The starting design is an antibody Fv whose heavy chain (HC) and light chain (LC) loops sit across a largely helical patch of its target, a DUF4160 domain-containing protein from Bacillota.

Target: MGELTRFDNVRIYMNYMDTDRHQEPHFHIELSDGKEASISIATGKILAGRIDNRTHKIIIAWILIHKEELWDRWNKAVSGKNFGKIPPKINL

Starting design: VH: QVQLQESGPGLVKPSQTLSLTCSFSGFSVSSTGYLAGWIRQPSGKGLEWLAYINYNDIKLYNPSLKSRLTISKDTSKNQVSLKITSVTAADTAVYFCARATLRGIDYWGQGTLVTVSS VL: DIQMTQSTSSLSASVGDRVTITCRASQRIDKELAWYQQKPGKAVKLLIYYASRLHSGVPSRFSGSGSGTDYTLTISSLQQEDFATYFCQQNIKYPLTFGQGTKLEIK

The HC covers mostly hydrophobic target residues, including Ile60, Ala61, Leu64 and Ile65, while the LC gathers around target Lys67, Glu68 and Trp71. Numbering runs sequentially along each chain, without an antibody scheme. All structures and binding effects here are computed, not measured.

Each round makes one mutation in the baseline, the best design so far, and only an improvement is carried forward.

## Round 1: HC Asn56

Problem: In CDR-H2, Asn56 hydrogen-bonds to the backbone of target Asn91. What happens on changing HC asparagine 56 to proline?

Solution: Predicted affinity decreases sharply, and no reliable binding pose emerges. Proline cannot donate a hydrogen bond, and its rigid ring may also distort the loop.

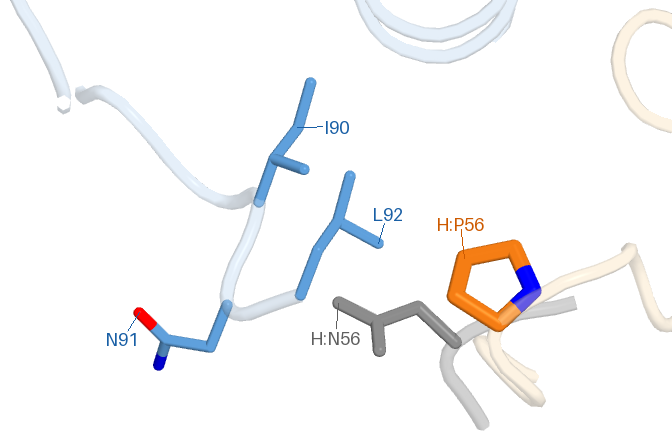
HC asparagine 56 to proline, with the old side chain in gray, the new one in orange, and target Ile90, Asn91 and Leu92 in blue. These views use one predicted model apiece and draw its polar contacts as dashes; a bond that most other predictions lack is treated as absent in the text.

## Round 2: HC Thr32

Problem: Thr32 of CDR-H1 rests against target Lys57. What comes of trimming HC threonine 32 to alanine?

Solution: Predicted affinity increases, and Ala32 joins the baseline. It still meets Lys57, while LC Ile92 stops packing against target Glu68. The contacts don't explain the gain, though a methyl group seems to be enough here.

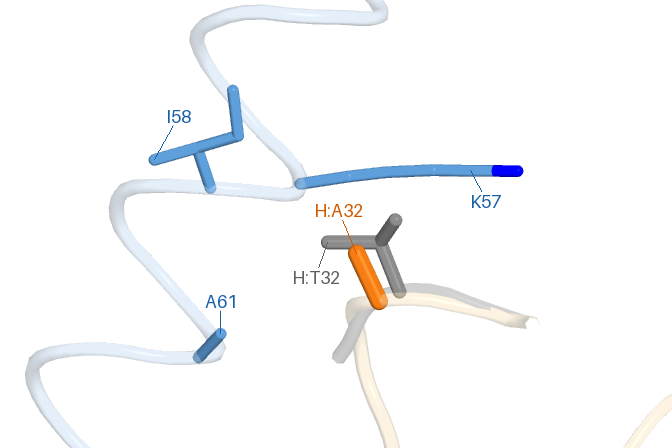
HC threonine 32 to alanine, beside target Lys57, Ile58 and Ala61.

## Round 3: HC Leu35

Problem: Leu35 of CDR-H1 packs against target Leu64. Does changing HC leucine 35 to isoleucine matter?

Solution: Predicted affinity holds about steady, so the baseline keeps leucine. Isoleucine reaches Leu64 too, suggesting that either branching pattern fits at this size.

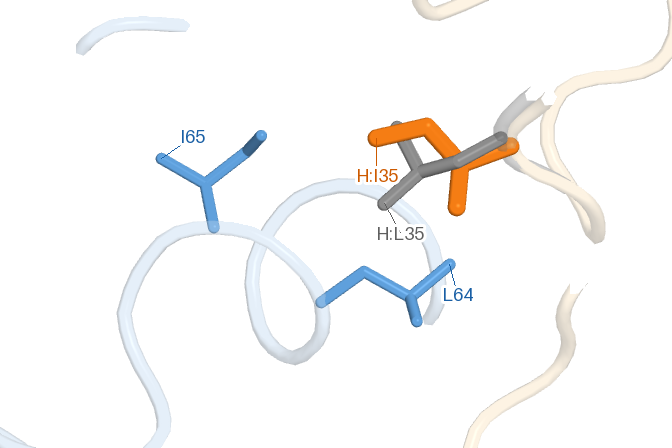
HC leucine 35 to isoleucine, with target Leu64 and Ile65.

## Round 4: LC Glu32

Problem: Glu32 of CDR-L1 lies against target Lys67 and Trp71, forming a salt bridge with the first and a hydrogen bond with the second. What follows from switching LC glutamate 32 to lysine?

Solution: There is a large decrease in predicted affinity, and the antibody cannot be placed with confidence. Lysine probably repels Lys67, and it cannot accept a hydrogen bond from Trp71.

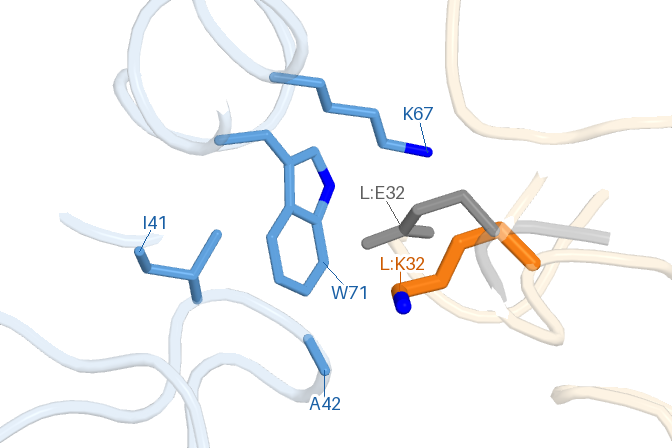
LC glutamate 32 to lysine, near target Ala42, Lys67 and Trp71.

## Round 5: HC Thr101

Problem: Thr101 of CDR-H3 only grazes target Leu64. What does enlarging HC threonine 101 to tryptophan do?

Solution: Predicted affinity decreases. Tryptophan still hardly reaches Leu64. HC Gly33 gains a backbone hydrogen bond with target Lys57 and LC Ile92 packs against target Lys67 and Glu68, but HC Tyr55 leaves target Ala61. The bulky ring may shift the interface while adding little itself.

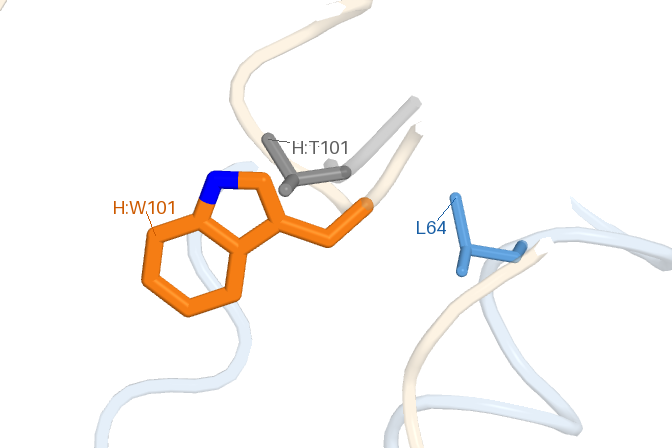
HC threonine 101 to tryptophan, beside target Leu64.

## Round 6: HC Leu35

Problem: Leu35 meets target Leu64 with an aliphatic side chain. How does mutating HC leucine 35 to tyrosine play out?

Solution: The mutation decreases predicted affinity. Tyrosine keeps the Leu64 contact and HC Leu102 gains packing against target Lys67, yet HC Tyr55 again loses target Ala61. Since isoleucine is tolerated, the larger, more polar ring is the likely trouble.

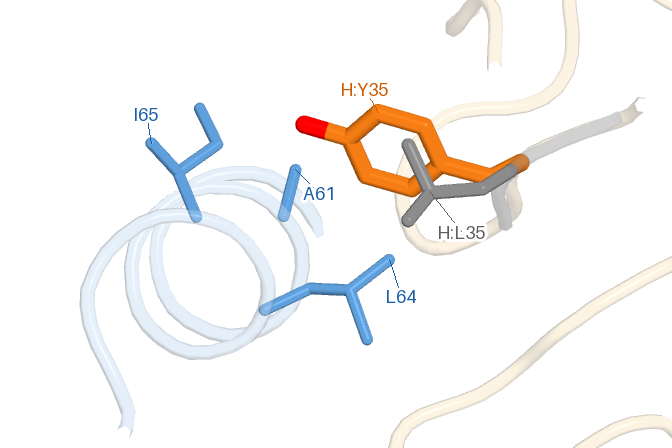
HC leucine 35 to tyrosine, with target Ala61, Leu64 and Ile65.

## Round 7: HC Leu102

Problem: Leu102 of CDR-H3 nestles among target Thr43, Ile60, Ile63 and Leu64, and its backbone hydrogen-bonds to target Lys67. What is the effect of HC leucine 102 to aspartate?

Solution: Predicted affinity decreases steeply, leaving no trustworthy pose. Burying a charge among these mostly nonpolar neighbours is probably costly, because the carboxylate has to shed its water.

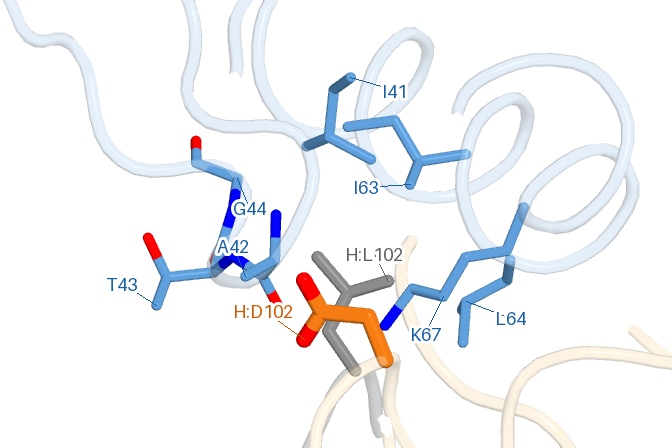
HC leucine 102 to aspartate, laid onto the baseline pose near target Thr43, Ile63, Leu64 and Lys67.

## Round 8: HC Leu102

Problem: In the same pocket of target Thr43, Ile60, Ile63 and Leu64, how does HC leucine 102 to tyrosine fare?

Solution: Again the decrease in predicted affinity is large, and the complex cannot be modelled reliably. The ring may be too long for the space, with its hydroxyl poorly matched to the surroundings.

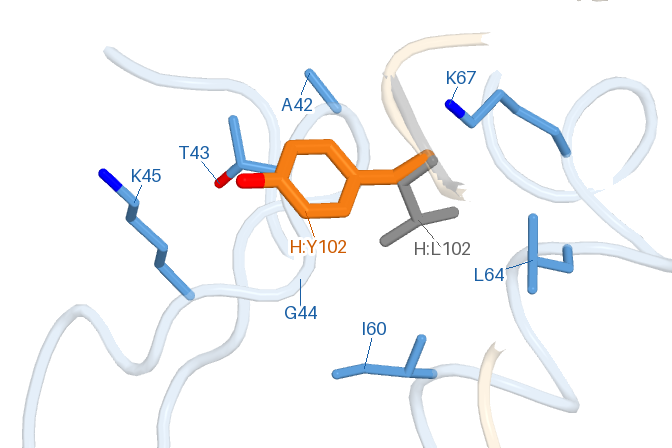
HC leucine 102 to tyrosine, overlaid on the baseline pose with target Thr43, Ile60, Leu64 and Lys67.

## Round 9: LC Lys93

Problem: Lys93 of CDR-L3 lies against target Glu68 and forms a salt bridge with it. What results from LC lysine 93 to arginine?

Solution: Predicted affinity is essentially unchanged, and lysine stays. Arginine preserves both interactions, and HC Leu60 picks up target Ile65. Either positive side chain appears to serve.

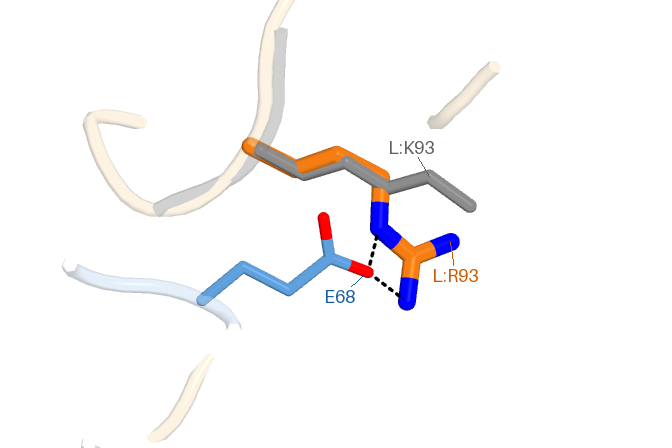
LC lysine 93 to arginine, beside target Glu68.

## Round 10: HC Leu102

Problem: Leu102 contacts target Thr43, Ile60, Ile63 and Leu64. What about a ring with no hydroxyl, from HC leucine 102 to phenylalanine?

Solution: Predicted affinity decreases, though less than with tyrosine. Phenylalanine retains Thr43 and the backbone hydrogen bond to target Lys67 but loses Ile60, Ile63 and Leu64. The pocket seems to need leucine's shape as well as its hydrophobicity.

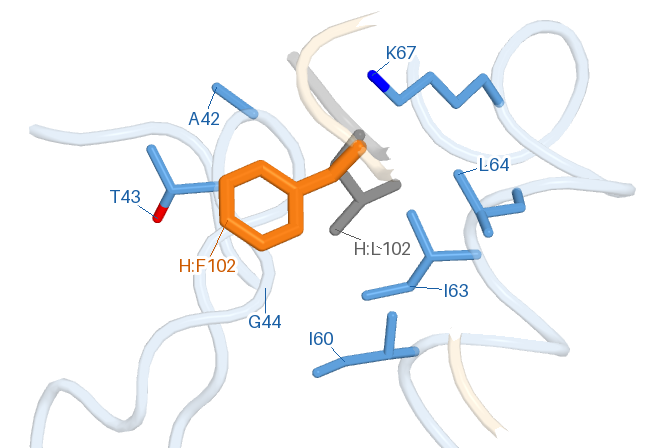
HC leucine 102 to phenylalanine, with target Thr43, Ile60, Ile63, Leu64 and Lys67.

## Round 11: LC Lys93

Problem: Lys93 pairs with target Glu68. How does the design respond to LC lysine 93 to asparagine?

Solution: Predicted affinity decreases greatly, and the binding pose becomes uncertain. Short, neutral asparagine cannot form the salt bridge that lysine and arginine share, which likely accounts for the loss.

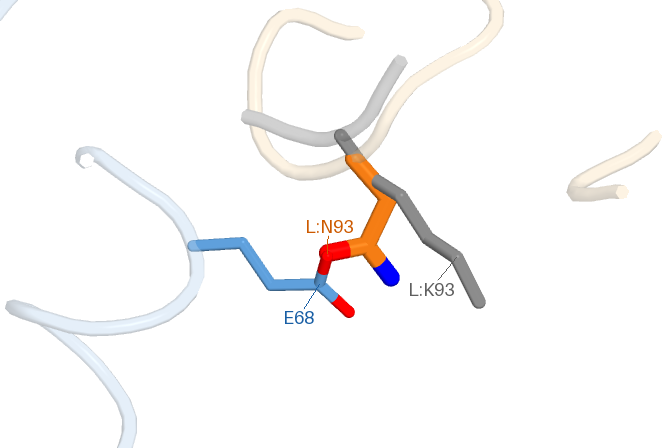
LC lysine 93 to asparagine, placed on the baseline pose beside target Glu68.

## Round 12: LC Ile92

Problem: Ile92 of CDR-L3 leans on target Trp71 and shares a backbone-to-backbone hydrogen bond with target Glu68. What does shortening LC isoleucine 92 to valine do?

Solution: Predicted affinity hardly moves, so isoleucine remains. Valine trades Trp71 for packing against target Lys67 and Glu68 and keeps the hydrogen bond, apparently an even exchange.

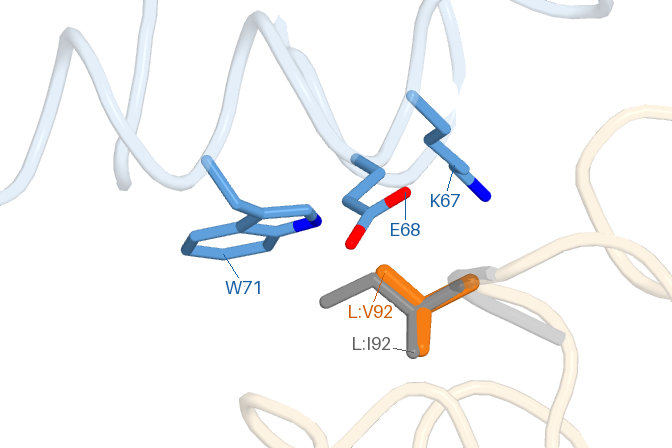
LC isoleucine 92 to valine, with target Lys67, Glu68 and Trp71.

## Round 13: LC Lys93

Problem: Back at the salt bridge with target Glu68, what comes of LC lysine 93 to proline?

Solution: A sharp decrease in predicted affinity follows, with no dependable pose. As with asparagine, the missing charge is a likely cause, and proline may also strain the loop.

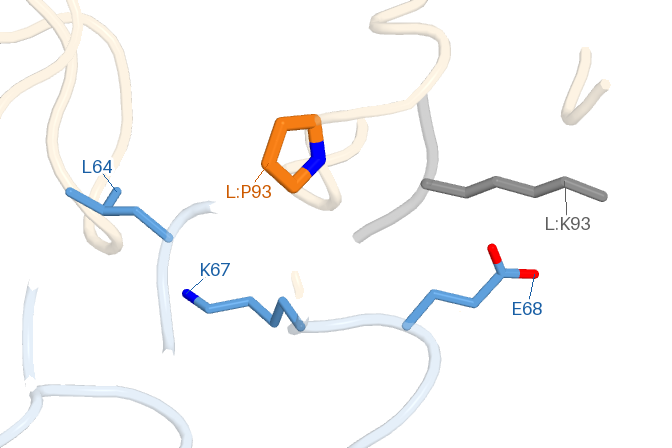
LC lysine 93 to proline, laid onto the baseline pose near target Leu64, Lys67 and Glu68.

## Round 14: LC Ile92

Problem: Ile92 touches target Trp71 and bonds to the backbone of target Glu68. Does LC isoleucine 92 to leucine make a difference?

Solution: Predicted affinity stays about level, and the baseline stands. Leucine keeps both interactions and adds packing against target Lys67 and Glu68. The backbone bond, common to all three residues tried, may matter more than the exact packing.

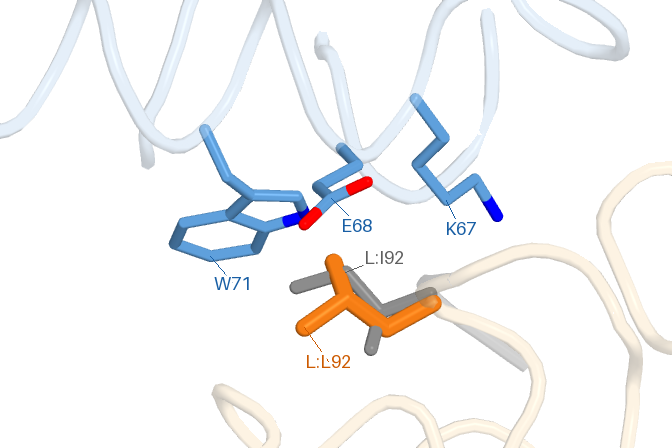
LC isoleucine 92 to leucine, beside target Lys67, Glu68 and Trp71.

## Round 15: LC Arg28

Problem: Arg28 of CDR-L1 just brushes target Asn75. What happens with LC arginine 28 to serine?

Solution: Predicted affinity is about the same, and serine is not kept. It has no lasting contact with the target, though HC Leu60 gains one with target Ile65. Arginine's glancing touch probably contributes little.

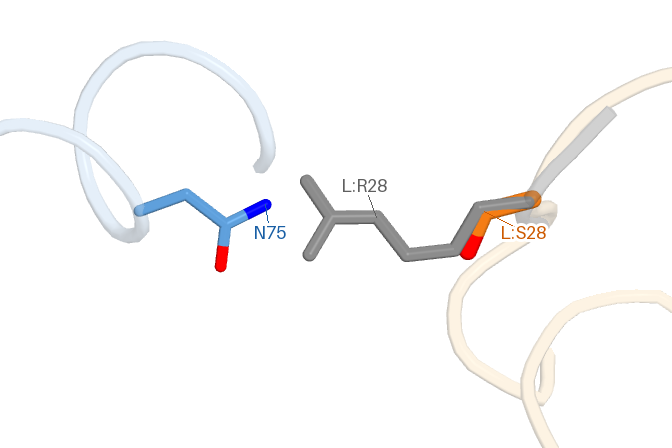
LC arginine 28 to serine, with target Asn75.

## Round 16: HC Tyr55

Problem: Tyr55 of CDR-H2 covers target Ala61. How does HC tyrosine 55 to tryptophan turn out?

Solution: Predicted affinity decreases. Tryptophan still covers Ala61, and LC Ile92 regains its packing against target Glu68, so the contacts offer no clear explanation. The broader ring may simply fit less comfortably.

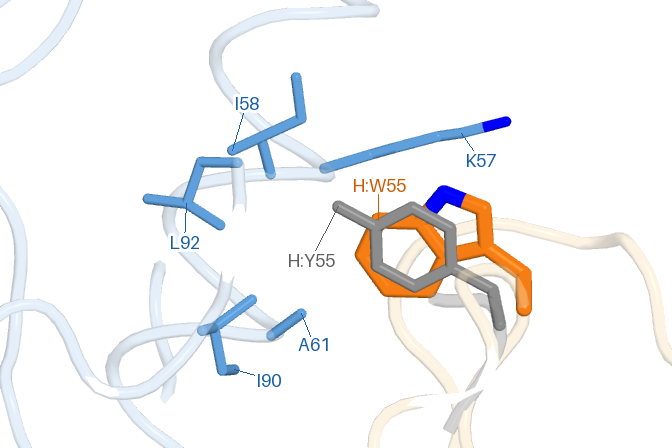
HC tyrosine 55 to tryptophan, near target Lys57, Ile58, Ala61, Ile90 and Leu92.

## Round 17: LC Arg28

Problem: Arg28 lightly touches target Asn75. What is the effect of LC arginine 28 to histidine?

Solution: There is no real change in predicted affinity, so arginine stays. Like serine, histidine makes no steady target contact, which suggests this position lies outside the working interface.

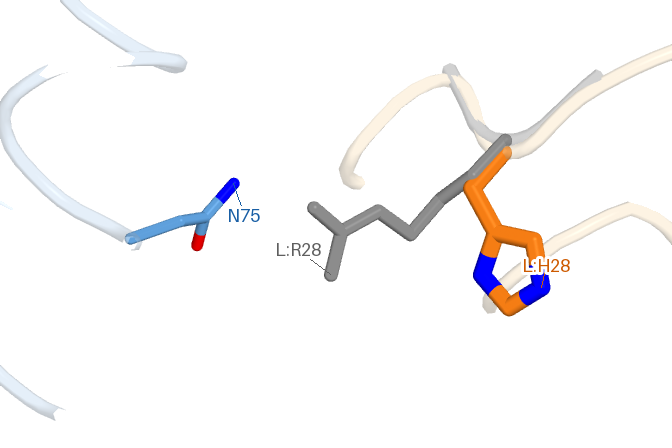
LC arginine 28 to histidine, with target Asn75.

## Round 18: HC Gly33

Problem: Gly33 of CDR-H1 makes only faint contact with target Lys57, Ile60 and Leu64. What follows from HC glycine 33 to glutamate?

Solution: Predicted affinity increases, and Glu33 enters the baseline. It packs against Lys57 and Ile60 and forms a salt bridge with Lys57. Elsewhere, HC Leu60 meets target Ile65 and LC Ile92 packs against target Glu68. The gain plausibly comes from filling an open space with a side chain that complements the nearby charge.

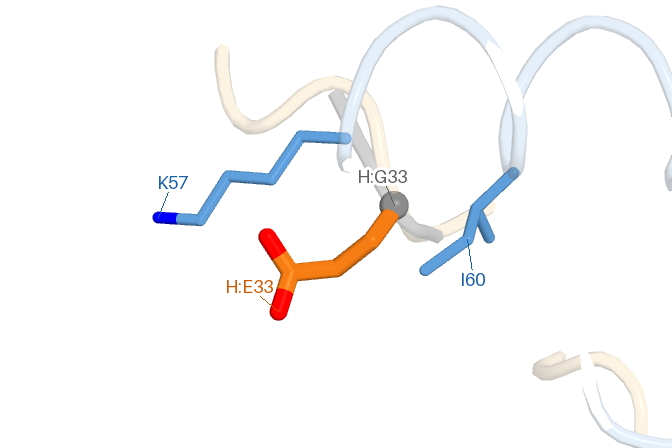
HC glycine 33 to glutamate, beside target Lys57 and Ile60.

## The resulting design

The best design carries two mutations, HC threonine 32 to alanine and HC glycine 33 to glutamate. Its predicted affinity is far higher than that of the starting design, and its interface is modelled with moderate confidence.

Final design: VH: QVQLQESGPGLVKPSQTLSLTCSFSGFSVSSAEYLAGWIRQPSGKGLEWLAYINYNDIKLYNPSLKSRLTISKDTSKNQVSLKITSVTAADTAVYFCARATLRGIDYWGQGTLVTVSS VL: DIQMTQSTSSLSASVGDRVTITCRASQRIDKELAWYQQKPGKAVKLLIYYASRLHSGVPSRFSGSGSGTDYTLTISSLQQEDFATYFCQQNIKYPLTFGQGTKLEIK

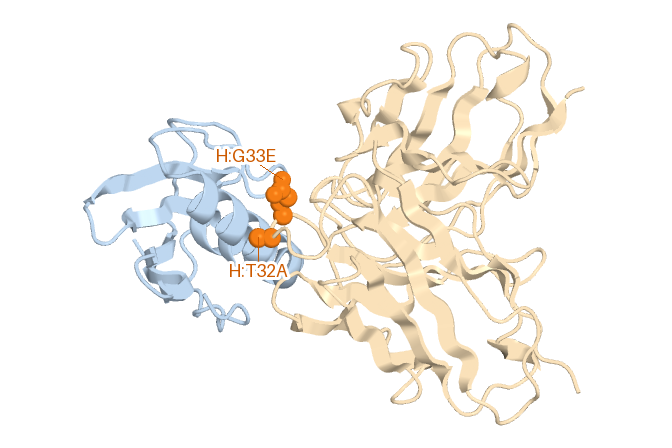
The whole final complex, with the target in pale blue, the binder in pale orange, and HC Ala32 and Glu33 as orange spheres.

## What this target wants

The predictions favor closely fitted aliphatic side chains around target Leu64. HC position 102 does best with leucine, ahead of phenylalanine and far ahead of tyrosine or aspartate, while HC position 35 takes leucine or isoleucine. Over target Ala61, tyrosine is preferred to tryptophan at HC position 55.

Around this core, they favor complementary charges: HC Glu33 for target Lys57, with a small alanine next door at HC position 32; LC Glu32 for target Lys67 and Trp71; and lysine or arginine at LC position 93 for target Glu68. There is more freedom at LC position 92, which accepts isoleucine, valine or leucine, and at the peripheral LC position 28.

To preserve predicted affinity, avoid aromatic bulk at HC positions 35, 101 and 102, a negative charge in the hydrophobic pocket, the loss or reversal of either LC salt-bridging charge, and proline at HC position 56 or LC position 93.